# An antibody against a sulfite reductase

Our target is a sulfite reductase sequence, possibly a single domain, from unclassified Desulfobacterales: MPTVEYEGKTFTVDEDGFIDNFENWSPEWVRYVKTVEGIEELNDEHHKCVDFLQEYYKKNGIAPMVRVFSKVTGYKLKHIYELFPSGPGKGACKMAGLPKPTGCV

Our starting binder is an antibody Fv: VH: EVQLQQSGAELVRPGALVKLSCKASGFNLTNIIMHWVKQRPEQGLEWIGWIFAGFGLTIYDPRFRGKASITADTSSNTAYLQLSSLTSEDAAVYYCATDTGGDTDAMEYWGQGTTLTVSA VL: DIQMTQSPSSLFASLGGKVTITCKASQDILKYLAWFQHKPGKGPRLLIHYASTLQPGIPSRFSGSGSGRDYSFSISNLEPEDIATYYCLQVSDGDTFGGGTKLEIK

A model of the two together, with the target as the first chain:
């Protein structure tokens, strides 16, 4: 599997760039994905999304459906794309260290 | 395998209340979204709303607020659609349908439908 | 509220032919659109999600495309089993079905 090195940390990723094990997630991973997404600064809304996604995944063992993500955070799908240019899956779930969501690549 | 078994046909009077059920098997209802959809021959398919019992979330199309109430009983793995103040316009086939997994937009599995008839 | 305009409302086509159905959304739905087949006496069948992704087991003669507000669904090499009503569904903000397209084959 490919690896990524960022700020002194090495991450193993799948073919789509998702971290291979949620337990290897760290703040350095967040900053790496920020760079890949082209996000200039992470704000409270980004952190709210990542925190929700991680909490959901820890409790349920899978990523939330996009409509659950949107409803619980209160963010419309378009706004999630504004926060994460690659969208709720390839952007937000990836930053949160979750596995690639089914069906929305 | 995922299966959605809906309750049998209903014949009810105008002004009454009915509660339709959709029993899921092959997955835990707390982990999925359950949709309800109305079908009348001349009106096509109309989305009523969905429930995500695991987060206590219920969402309705505005046209069904005050008409429909969606609930779930996670212990019996069953979702419910309650329709109140029935009129002839509520006579239809009602479907439950679900999304499973990380894909948030696919009503991949559907129940067989429940026919509701409203008679004077 | 997102409104979906599906066209045409009915189609007549020949076996082996091709048909195209369109759906136009009242706003950008970011490809969050699905296509369903509905036959009398059965529940709807999901054919395509995310505008163009075929469900497992769906023949490749079914296809979908589009972005923004404008989406198309096509069936090539029409077979008798394709006689049905077809619906689009947007899932970007709430859920809204298109009005449906009844396909008849001669």
């Amino acid at each position: 599997m490919p690896t990524v090195e960022y700020e002194g940390k090495t991450f193993t990723v799948d073919e789509d760039g998702f971290i291979d094990n949620f337990e290897n997630w760290s703040p350095e991973w967040v900053r790496y994905v920020k760079t890949v997404e082209g996000i200039e600064e992470l704000n409270d809304e980004h952190h709210k999304c990542v925190d929700f996604l991680q909490e959901y995944y820890k409790k349920n063992g899978i990523a939330p459906m996009v409509r659950v993500f949107s409803k619980v955070t209160g963010y419309k799908l378009k706004h999630i794309y504004e926060l994460f240019p690659s969208g709720p899956g390839k952007g937000a779930c990836k930053m949160a260290g979750l596995p690639k969501p089914t069906g929305c690549v | 395998e995922v299966q959605l078994q809906q309750s049998g046909a209903e014949l009810v009077r105008p002004g009454a209340l009915v509660k339709l059920s959709c029993k899921a098997s092959g997955f835990n209802l707390t982990n999925i979204i359950m949709h309800w959809v109305k079908q009348r021959p001349e009106q096509g398919l109309e989305w009523i709303g969905w429930i995500f019992a695991g987060f206590g979330l219920t969402i309705y199309d505005p046209r069904f607020r005050g008409k429909a109430s969606i609930t779930a009983d996670t212990s019996s793995n069953t979702a419910y659609l309650q329709l109140s103040s029935l009129t002839s316009e509520d006579a239809a086939v009602y479907y439950c349908a679900t999304d499973t997994g990380g894909d948030t937009d696919a009503m991949e599995y559907w129940g067989q439908g429940t026919t509701l008839t409203v008679s004077a | 509220d997102i409104q979906m305009t599906q066209s045409p409302s009915s189609l007549f086509a020949s076996l082996g032919g091709k048909v195209t159905i369109t759906c136009k959304a009242s706003q950008d739905i970011l490809k969050y659109l699905a296509w369903f087949q509905h036959k009398p006496g059965k529940g709807p069948r999901l054919l395509i999600h995310y505008a163009s992704t075929l469900q497992p087991g769906i023949p490749s003669r079914f296809s979908g495309s589009g972005s923004g507000r404008d989406y198309s669904f096509s069936i090539s090499n029409l077979e008798p089993e394709d006689i049905a009503t077809y619906y689009c569904l947007q899932v970007s903000d709430g859920d809204t079905f298109g009005g449906g397209t009844k396909l008849e084959i001669k």

The site spans helical residues, including Tyr56, Val66, Arg67, Val68, Lys71, Val72, Leu77, Lys78 and Tyr81, and loop residues such as Ile62, Met65, Lys76, Thr102, Gly103 and Val105. It mixes greasy and aromatic surface with positive charge.

H: and L: mark the antibody's heavy and light chains, each numbered sequentially, and residues without a prefix belong to the target. Every structure and binding effect we discuss is computed, and none is measured.

## Around Lys71, Lys76 and Val68

Round 1 changes H:Leu57 to Phe and L:Asp93 to Pro. The leucine, in CDR-H2, lies against Lys71, and the aspartate, in CDR-L3, forms a salt bridge with Lys76. Placed in the starting design, the pair shifts predicted binding sharply for the worse, and we keep neither. No reliable pose emerges. Proline removes a charge partner and constrains the backbone, while phenylalanine adds bulk, so either could be responsible.

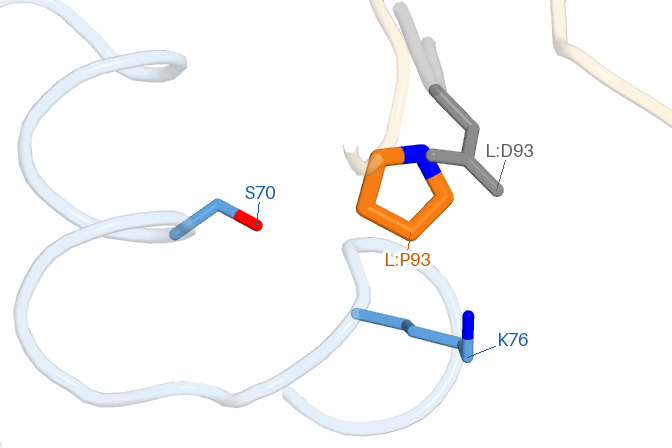
L:Asp93 to Pro beside Ser70 and Lys76, with the old side chain gray, the new one orange and target residues blue. Dashes in these pictures mark polar contacts in a single prediction; the text follows the consensus of the predictions, so the two can differ.

Round 2 takes H:Ile33 to Trp. This CDR-H1 isoleucine nestles against Met65, Arg67 and Val68. Bearing the substitution, the binder is predicted to bind far less strongly, so isoleucine stays. We have no trustworthy structure, but an indole is probably too large for a spot enclosed by those side chains.

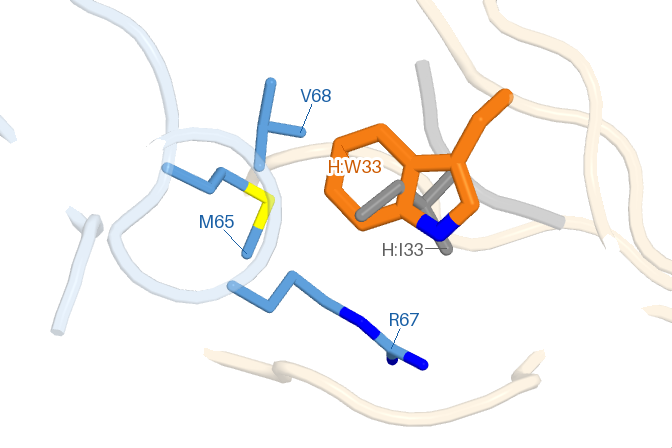
H:Ile33 to Trp, with Met65, Arg67 and Val68.

Round 3 returns to the Lys71 contact, changing H:Leu57 to Ser. Assuming the binder acquires it, the complex is expected to be much less stable, and we discard it. The model cannot settle on a pose. Lysine has a long hydrocarbon stem, which leucine plausibly covers and a small, polar serine cannot.

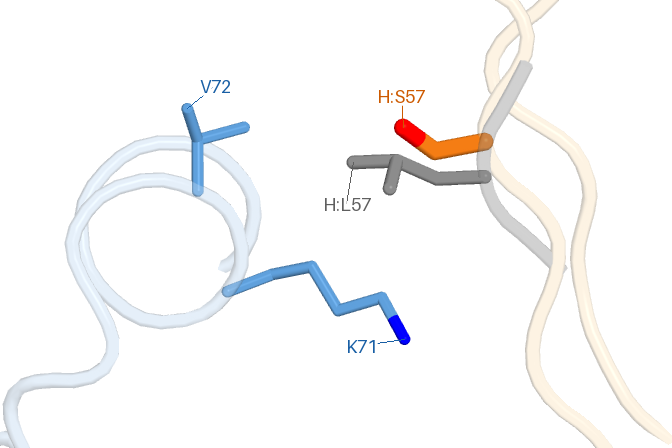
H:Leu57 to Ser, with Lys71 and Val72.

Round 4 combines H:Asn31 to Asp with H:Phe52 to Leu. The asparagine only grazes Asn60 and Met65, whereas the phenylalanine rests on Tyr56 and Val68. For this pair, the model expects binding to fall steeply, and both are dropped. The placement is again uncertain. Losing the ring looks the likelier cause, though the new charge is never tested separately.

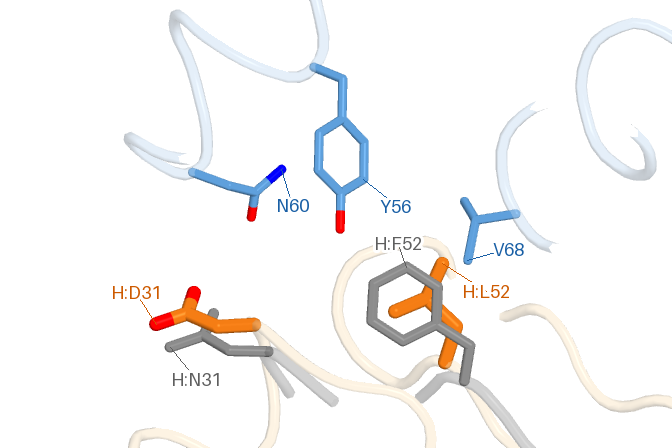
H:Phe52 to Leu and H:Asn31 to Asp, with Tyr56, Asn60 and Val68.

## Met65 to Arg67 and the flanking patches

Round 5 changes H:Asp105 to Glu in CDR-H3, where the aspartate hardly reaches Arg67. Here the substitution raises predicted binding, giving us a new best design so far. Glutamate lies against Met65 and Val66 and hydrogen-bonds to the backbone of Val66, while its own backbone bonds to Arg67. The charge is unchanged, so the gain probably comes from the reach of one extra methylene.

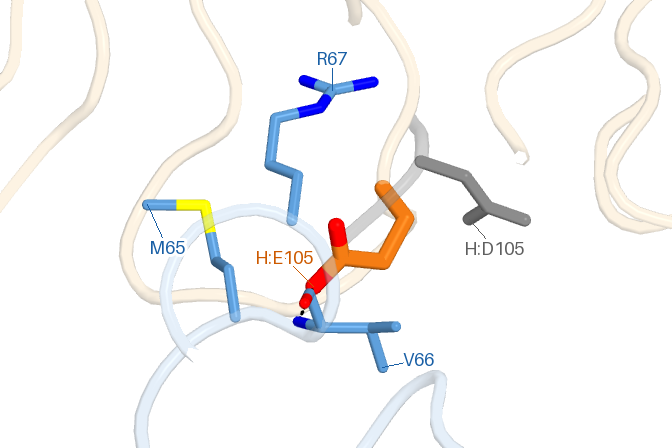
H:Asp105 to Glu, with Met65, Val66 and Arg67.

Round 6 pairs H:Ile33 to Lys with L:Tyr50 to Phe. The isoleucine sits against Met65, Arg67 and Val68, and the CDR-L2 tyrosine against Val105. In silico, the pair should greatly lower affinity, so we leave it behind. There is no dependable pose. A positive charge beside Arg67 is the natural suspect, although the lost tyrosine hydroxyl may contribute.

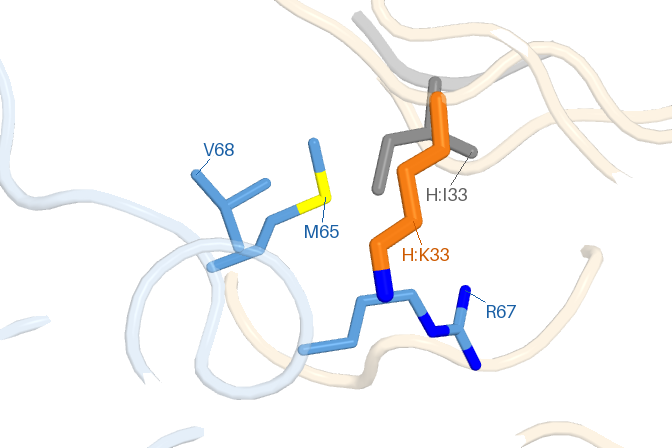
H:Ile33 to Lys, with the variant laid onto the earlier design's pose beside Met65, Arg67 and Val68.

Round 7 brings H:Phe55 to Tyr and L:Ser92 to Ala. The CDR-H2 phenylalanine contacts the target's Phe52, Tyr56 and Val72, and the serine just brushes Leu77. Placed in the best design so far, they shift predicted binding favorably, and both carry forward. Each keeps the same neighbors. Elsewhere, H:His35 settles against Arg67, and H:Asp103 gains contact with Gly103 and a hydrogen bond to the Cys104 backbone. A subtle repositioning may be at work, but we cannot assign it to either substitution.

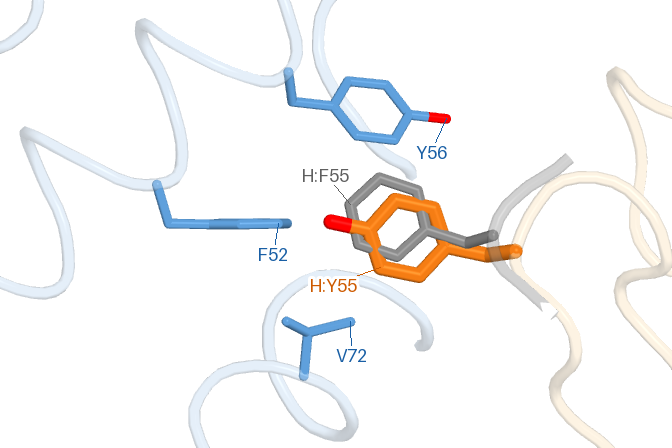
H:Phe55 to Tyr, with the target's Phe52, Tyr56 and Val72.

## The light chain's footing and the rim of Arg67

Round 8 tries L:Leu30 to Ile and L:Asp93 to Glu. The CDR-L1 leucine leans on Leu77 and Tyr81, and the aspartate pairs with Lys76. Bearing both substitutions, the binder is predicted to bind about as strongly as before, so we keep the existing residues. Isoleucine covers the same patch plus Lys78, and glutamate preserves the salt bridge, though H:Asp103 loses its bond to Cys104. Conserving the chemistry seems sufficient here.

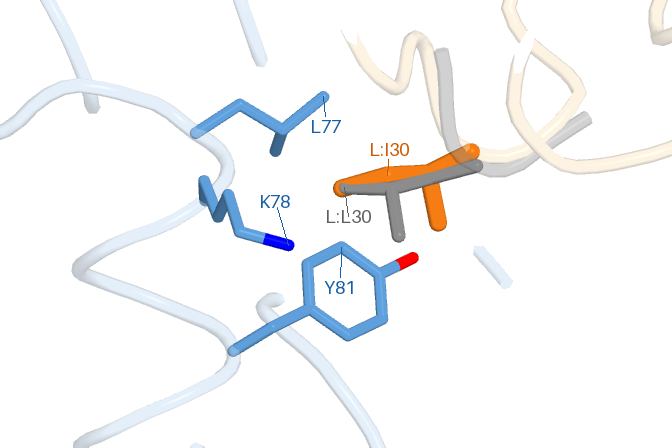
L:Leu30 to Ile, with Leu77, Lys78 and Tyr81.

Round 9 changes H:His35 to Asn and L:Tyr50 to Trp, residues that touch Arg67 and Val105 respectively. Assuming the binder acquires both, the modelled complex is about as stable as before, and neither is adopted. Tryptophan still meets Val105, but asparagine scarcely reaches Arg67. H:Trp50 also loses Arg67, and the H:Asp103 bond to Cys104 disappears. Either these contacts matter little or the larger ring compensates.

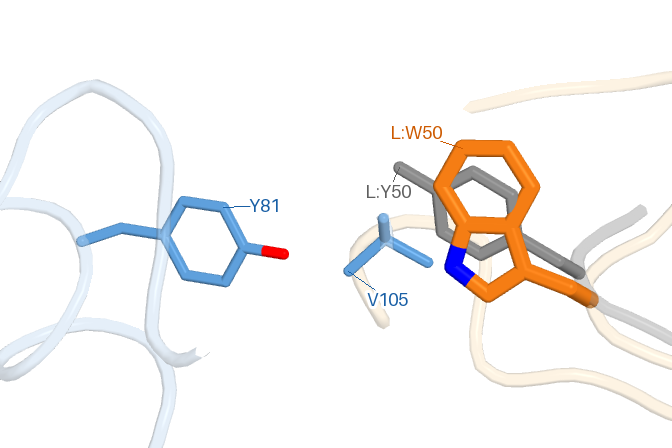
L:Tyr50 to Trp, with Tyr81 and Val105.

## The third loops and the target's tail

Round 10 takes H:Asp103 to Glu and L:Val91 to Tyr. The aspartate lies along Thr102 and Gly103, hydrogen-bonding to the backbone at Thr102, Cys104 and Val105. The valine rests on Arg67. For this pair, the model expects binding to rise, and it joins the best design so far.

Yet both new side chains make only glancing contact, and H:Glu105 loses a salt bridge it has been making with Arg67. H:Gly102 does gain a backbone hydrogen bond with Gly103, but the contacts do not really explain the improvement.

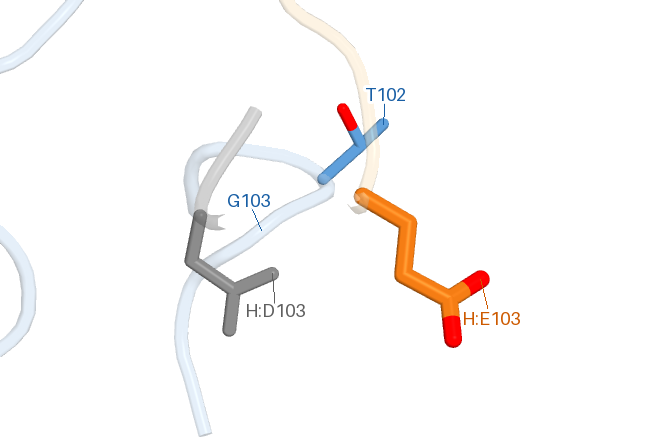
H:Asp103 to Glu beside Thr102 and Gly103, with the old binder laid onto the new pose.

Round 11 makes three substitutions: H:Gly54 to Leu, H:Thr100 to Val and H:Gly101 to Glu. Beforehand, H:Gly54 skims Lys59, H:Thr100 has no steady contact, and H:Gly101 grazes Met65 and Thr102. Here the trio raises predicted binding, and all three carry forward.

H:Glu101 hydrogen-bonds to Tyr56 and lays its stem across Ile62 and Met65. The leucine lightly touches Tyr56 and Asn60, and the valine Met65. H:Phe52 gains Met65, while H:Gly102 loses its backbone bond and H:Glu105 its packing on Val66. Filling the space beside Met65 is an attractive explanation, but the credit belongs to the three together.

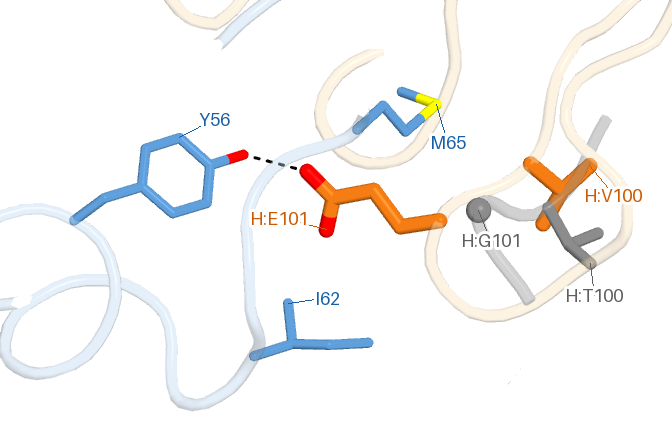
H:Gly101 to Glu and H:Thr100 to Val, with Tyr56, Ile62 and Met65.

## From Tyr81 across to Tyr56

Round 12 changes L:Leu30 to Phe and L:Tyr91 to Asp. The leucine contacts Leu77, Lys78 and Tyr81, and the tyrosine by now sits against Arg67. In silico, the pair should lower affinity drastically, and we set it aside. No credible pose results. An acid near arginine sounds appealing, but H:Asp99 and L:Asp95 already pair with Arg67, so another may crowd like charges while removing nonpolar cover. This round alone cannot clear the phenylalanine.

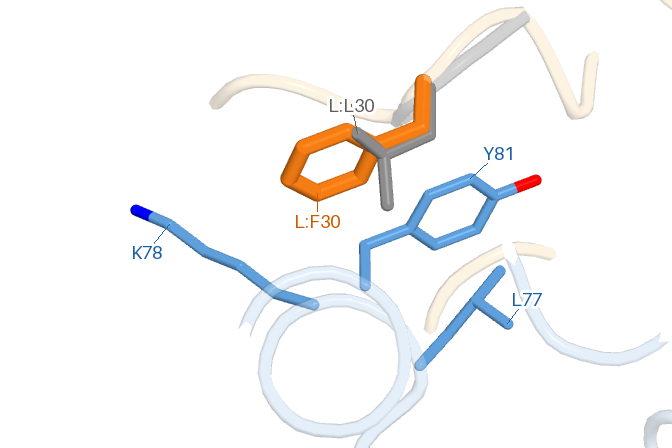
L:Leu30 to Phe, with the variant laid onto the earlier design's pose beside Leu77, Lys78 and Tyr81.

Round 13 pairs H:Phe52 to Tyr with H:Asp99 to Ser. The ring touches Met65 and Val68, and the aspartate makes a salt bridge with Arg67. Placed in the best design so far, they shift predicted binding unfavorably, so neither stays. Tyrosine keeps Val68 and hydrogen-bonds to Tyr56 but gives up Met65, which the serine now touches. H:His35 loses Arg67, while H:Glu105 regains Val66 and a salt bridge to Arg67. Those gains apparently fail to repay the lost aspartate, the altered ring packing, or both.

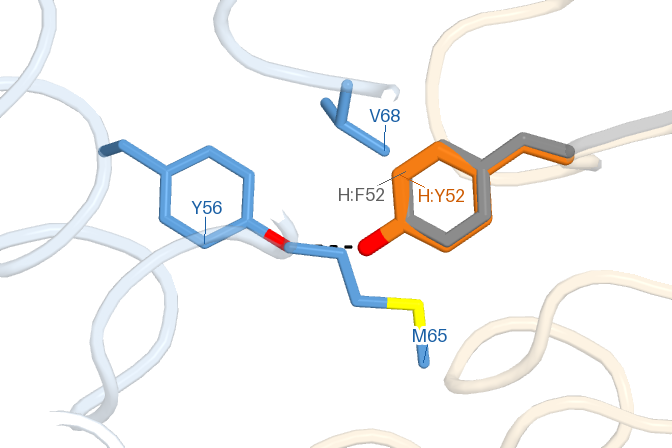
H:Phe52 to Tyr, with Tyr56, Met65 and Val68.

Round 14 tests L:Leu30 to Phe alone, against Leu77, Lys78 and Tyr81. Bearing it, the binder is predicted to bind with essentially unchanged strength, and we retain leucine. The ring keeps the same neighbors. L:Tyr32 trades its packing and hydrogen bond with Tyr81 for contact with Val66, which H:Glu105 also touches. Since phenylalanine is tolerated, round 12's collapse points to L:Asp91, alone or in combination.

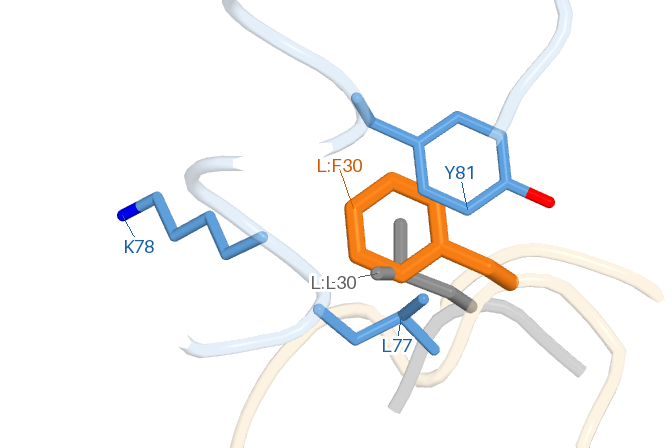
L:Leu30 to Phe, with Leu77, Lys78 and Tyr81.

Round 15 changes H:Glu101 to Leu, H:Glu105 to Val and L:Tyr32 to Leu. The old side chains hydrogen-bond to Tyr56, the Val66 backbone and Tyr81 respectively, and each also packs against the target. Assuming the binder acquires all three, the complex is expected to be far less stable, and we reject them.

H:Leu101 only skims Met65 and Thr102. H:Val105 meets Val66, Arg67 and Leu77, keeping its backbone bond to Arg67, and L:Leu32 still touches Leu77 and Tyr81. The light chain gains hydrogen bonds to Lys78, but L:Leu30 slips off Leu77 and Tyr81, and H:Tyr55 off Val72. Grease alone seemingly cannot replace these polar anchors, though we cannot apportion the loss.

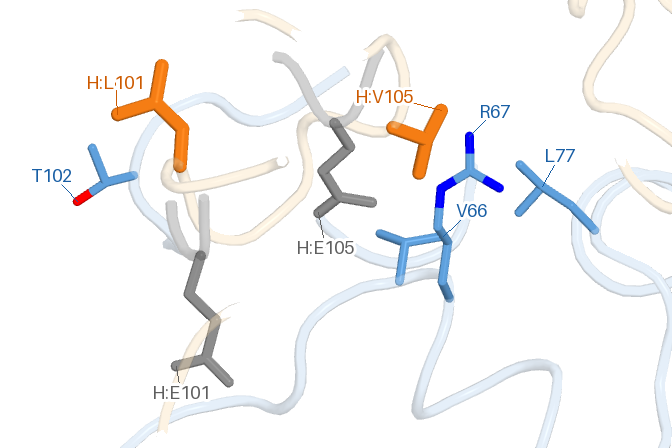
H:Glu105 to Val and H:Glu101 to Leu beside Val66, Arg67, Leu77 and Thr102, with the old binder laid onto the new pose.

## The whole interface

The best design overall comes from round 11 and carries the substitutions of rounds 5, 7, 10 and 11. Its interface is confidently modelled, and its predicted binding far exceeds that of the start.

Here is its sequence: VH: EVQLQQSGAELVRPGALVKLSCKASGFNLTNIIMHWVKQRPEQGLEWIGWIFALYGLTIYDPRFRGKASITADTSSNTAYLQLSSLTSEDAAVYYCATDVEGETEAMEYWGQGTTLTVSA VL: DIQMTQSPSSLFASLGGKVTITCKASQDILKYLAWFQHKPGKGPRLLIHYASTLQPGIPSRFSGSGSGRDYSFSISNLEPEDIATYYCLQYADGDTFGGGTKLEIK

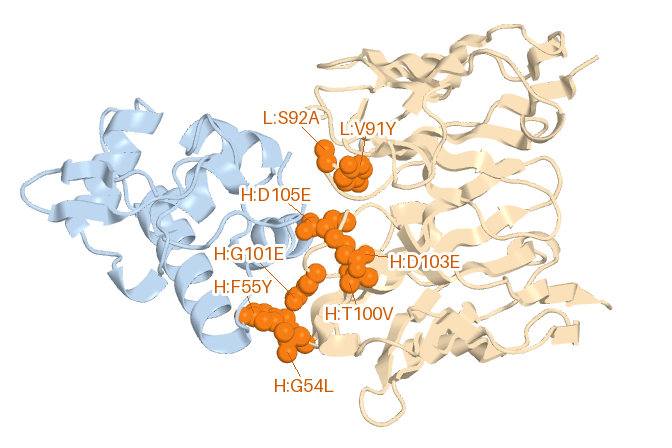
The final complex, with the target pale blue, the binder pale orange and side chains that differ from the start as orange spheres.

So what does this target want? The predictions favor a binder centered on Met65 through Val68. Arg67 takes acidic partners at H:Asp99 and L:Asp95, with cover from H:Trp50 and L:Tyr91. Beside it, they favor a compact hydrophobe at H:Ile33 and an aromatic ring at H:Phe52. Glutamates at H:101 and H:105 suit this surface, with stems that lie on Met65 and tips that reach Tyr56 and the Val66 backbone.

Farther out, the model favors leucine at H:57 against Lys71, H:Tyr55 over Tyr56 and Val72, L:Tyr32 against Tyr81, and an acid of either length at L:93 for Lys76. L:30 accepts several hydrophobes, and L:50 appears to accept a larger ring.

The clearest predicted things to avoid are tryptophan at H:33 and serine at H:57. From combined substitutions, we should also be wary of lysine at H:33, proline at L:93, aspartate at L:91, replacing H:Phe52 or H:Asp99, and exchanging the hydrogen-bonding anchors for purely greasy side chains.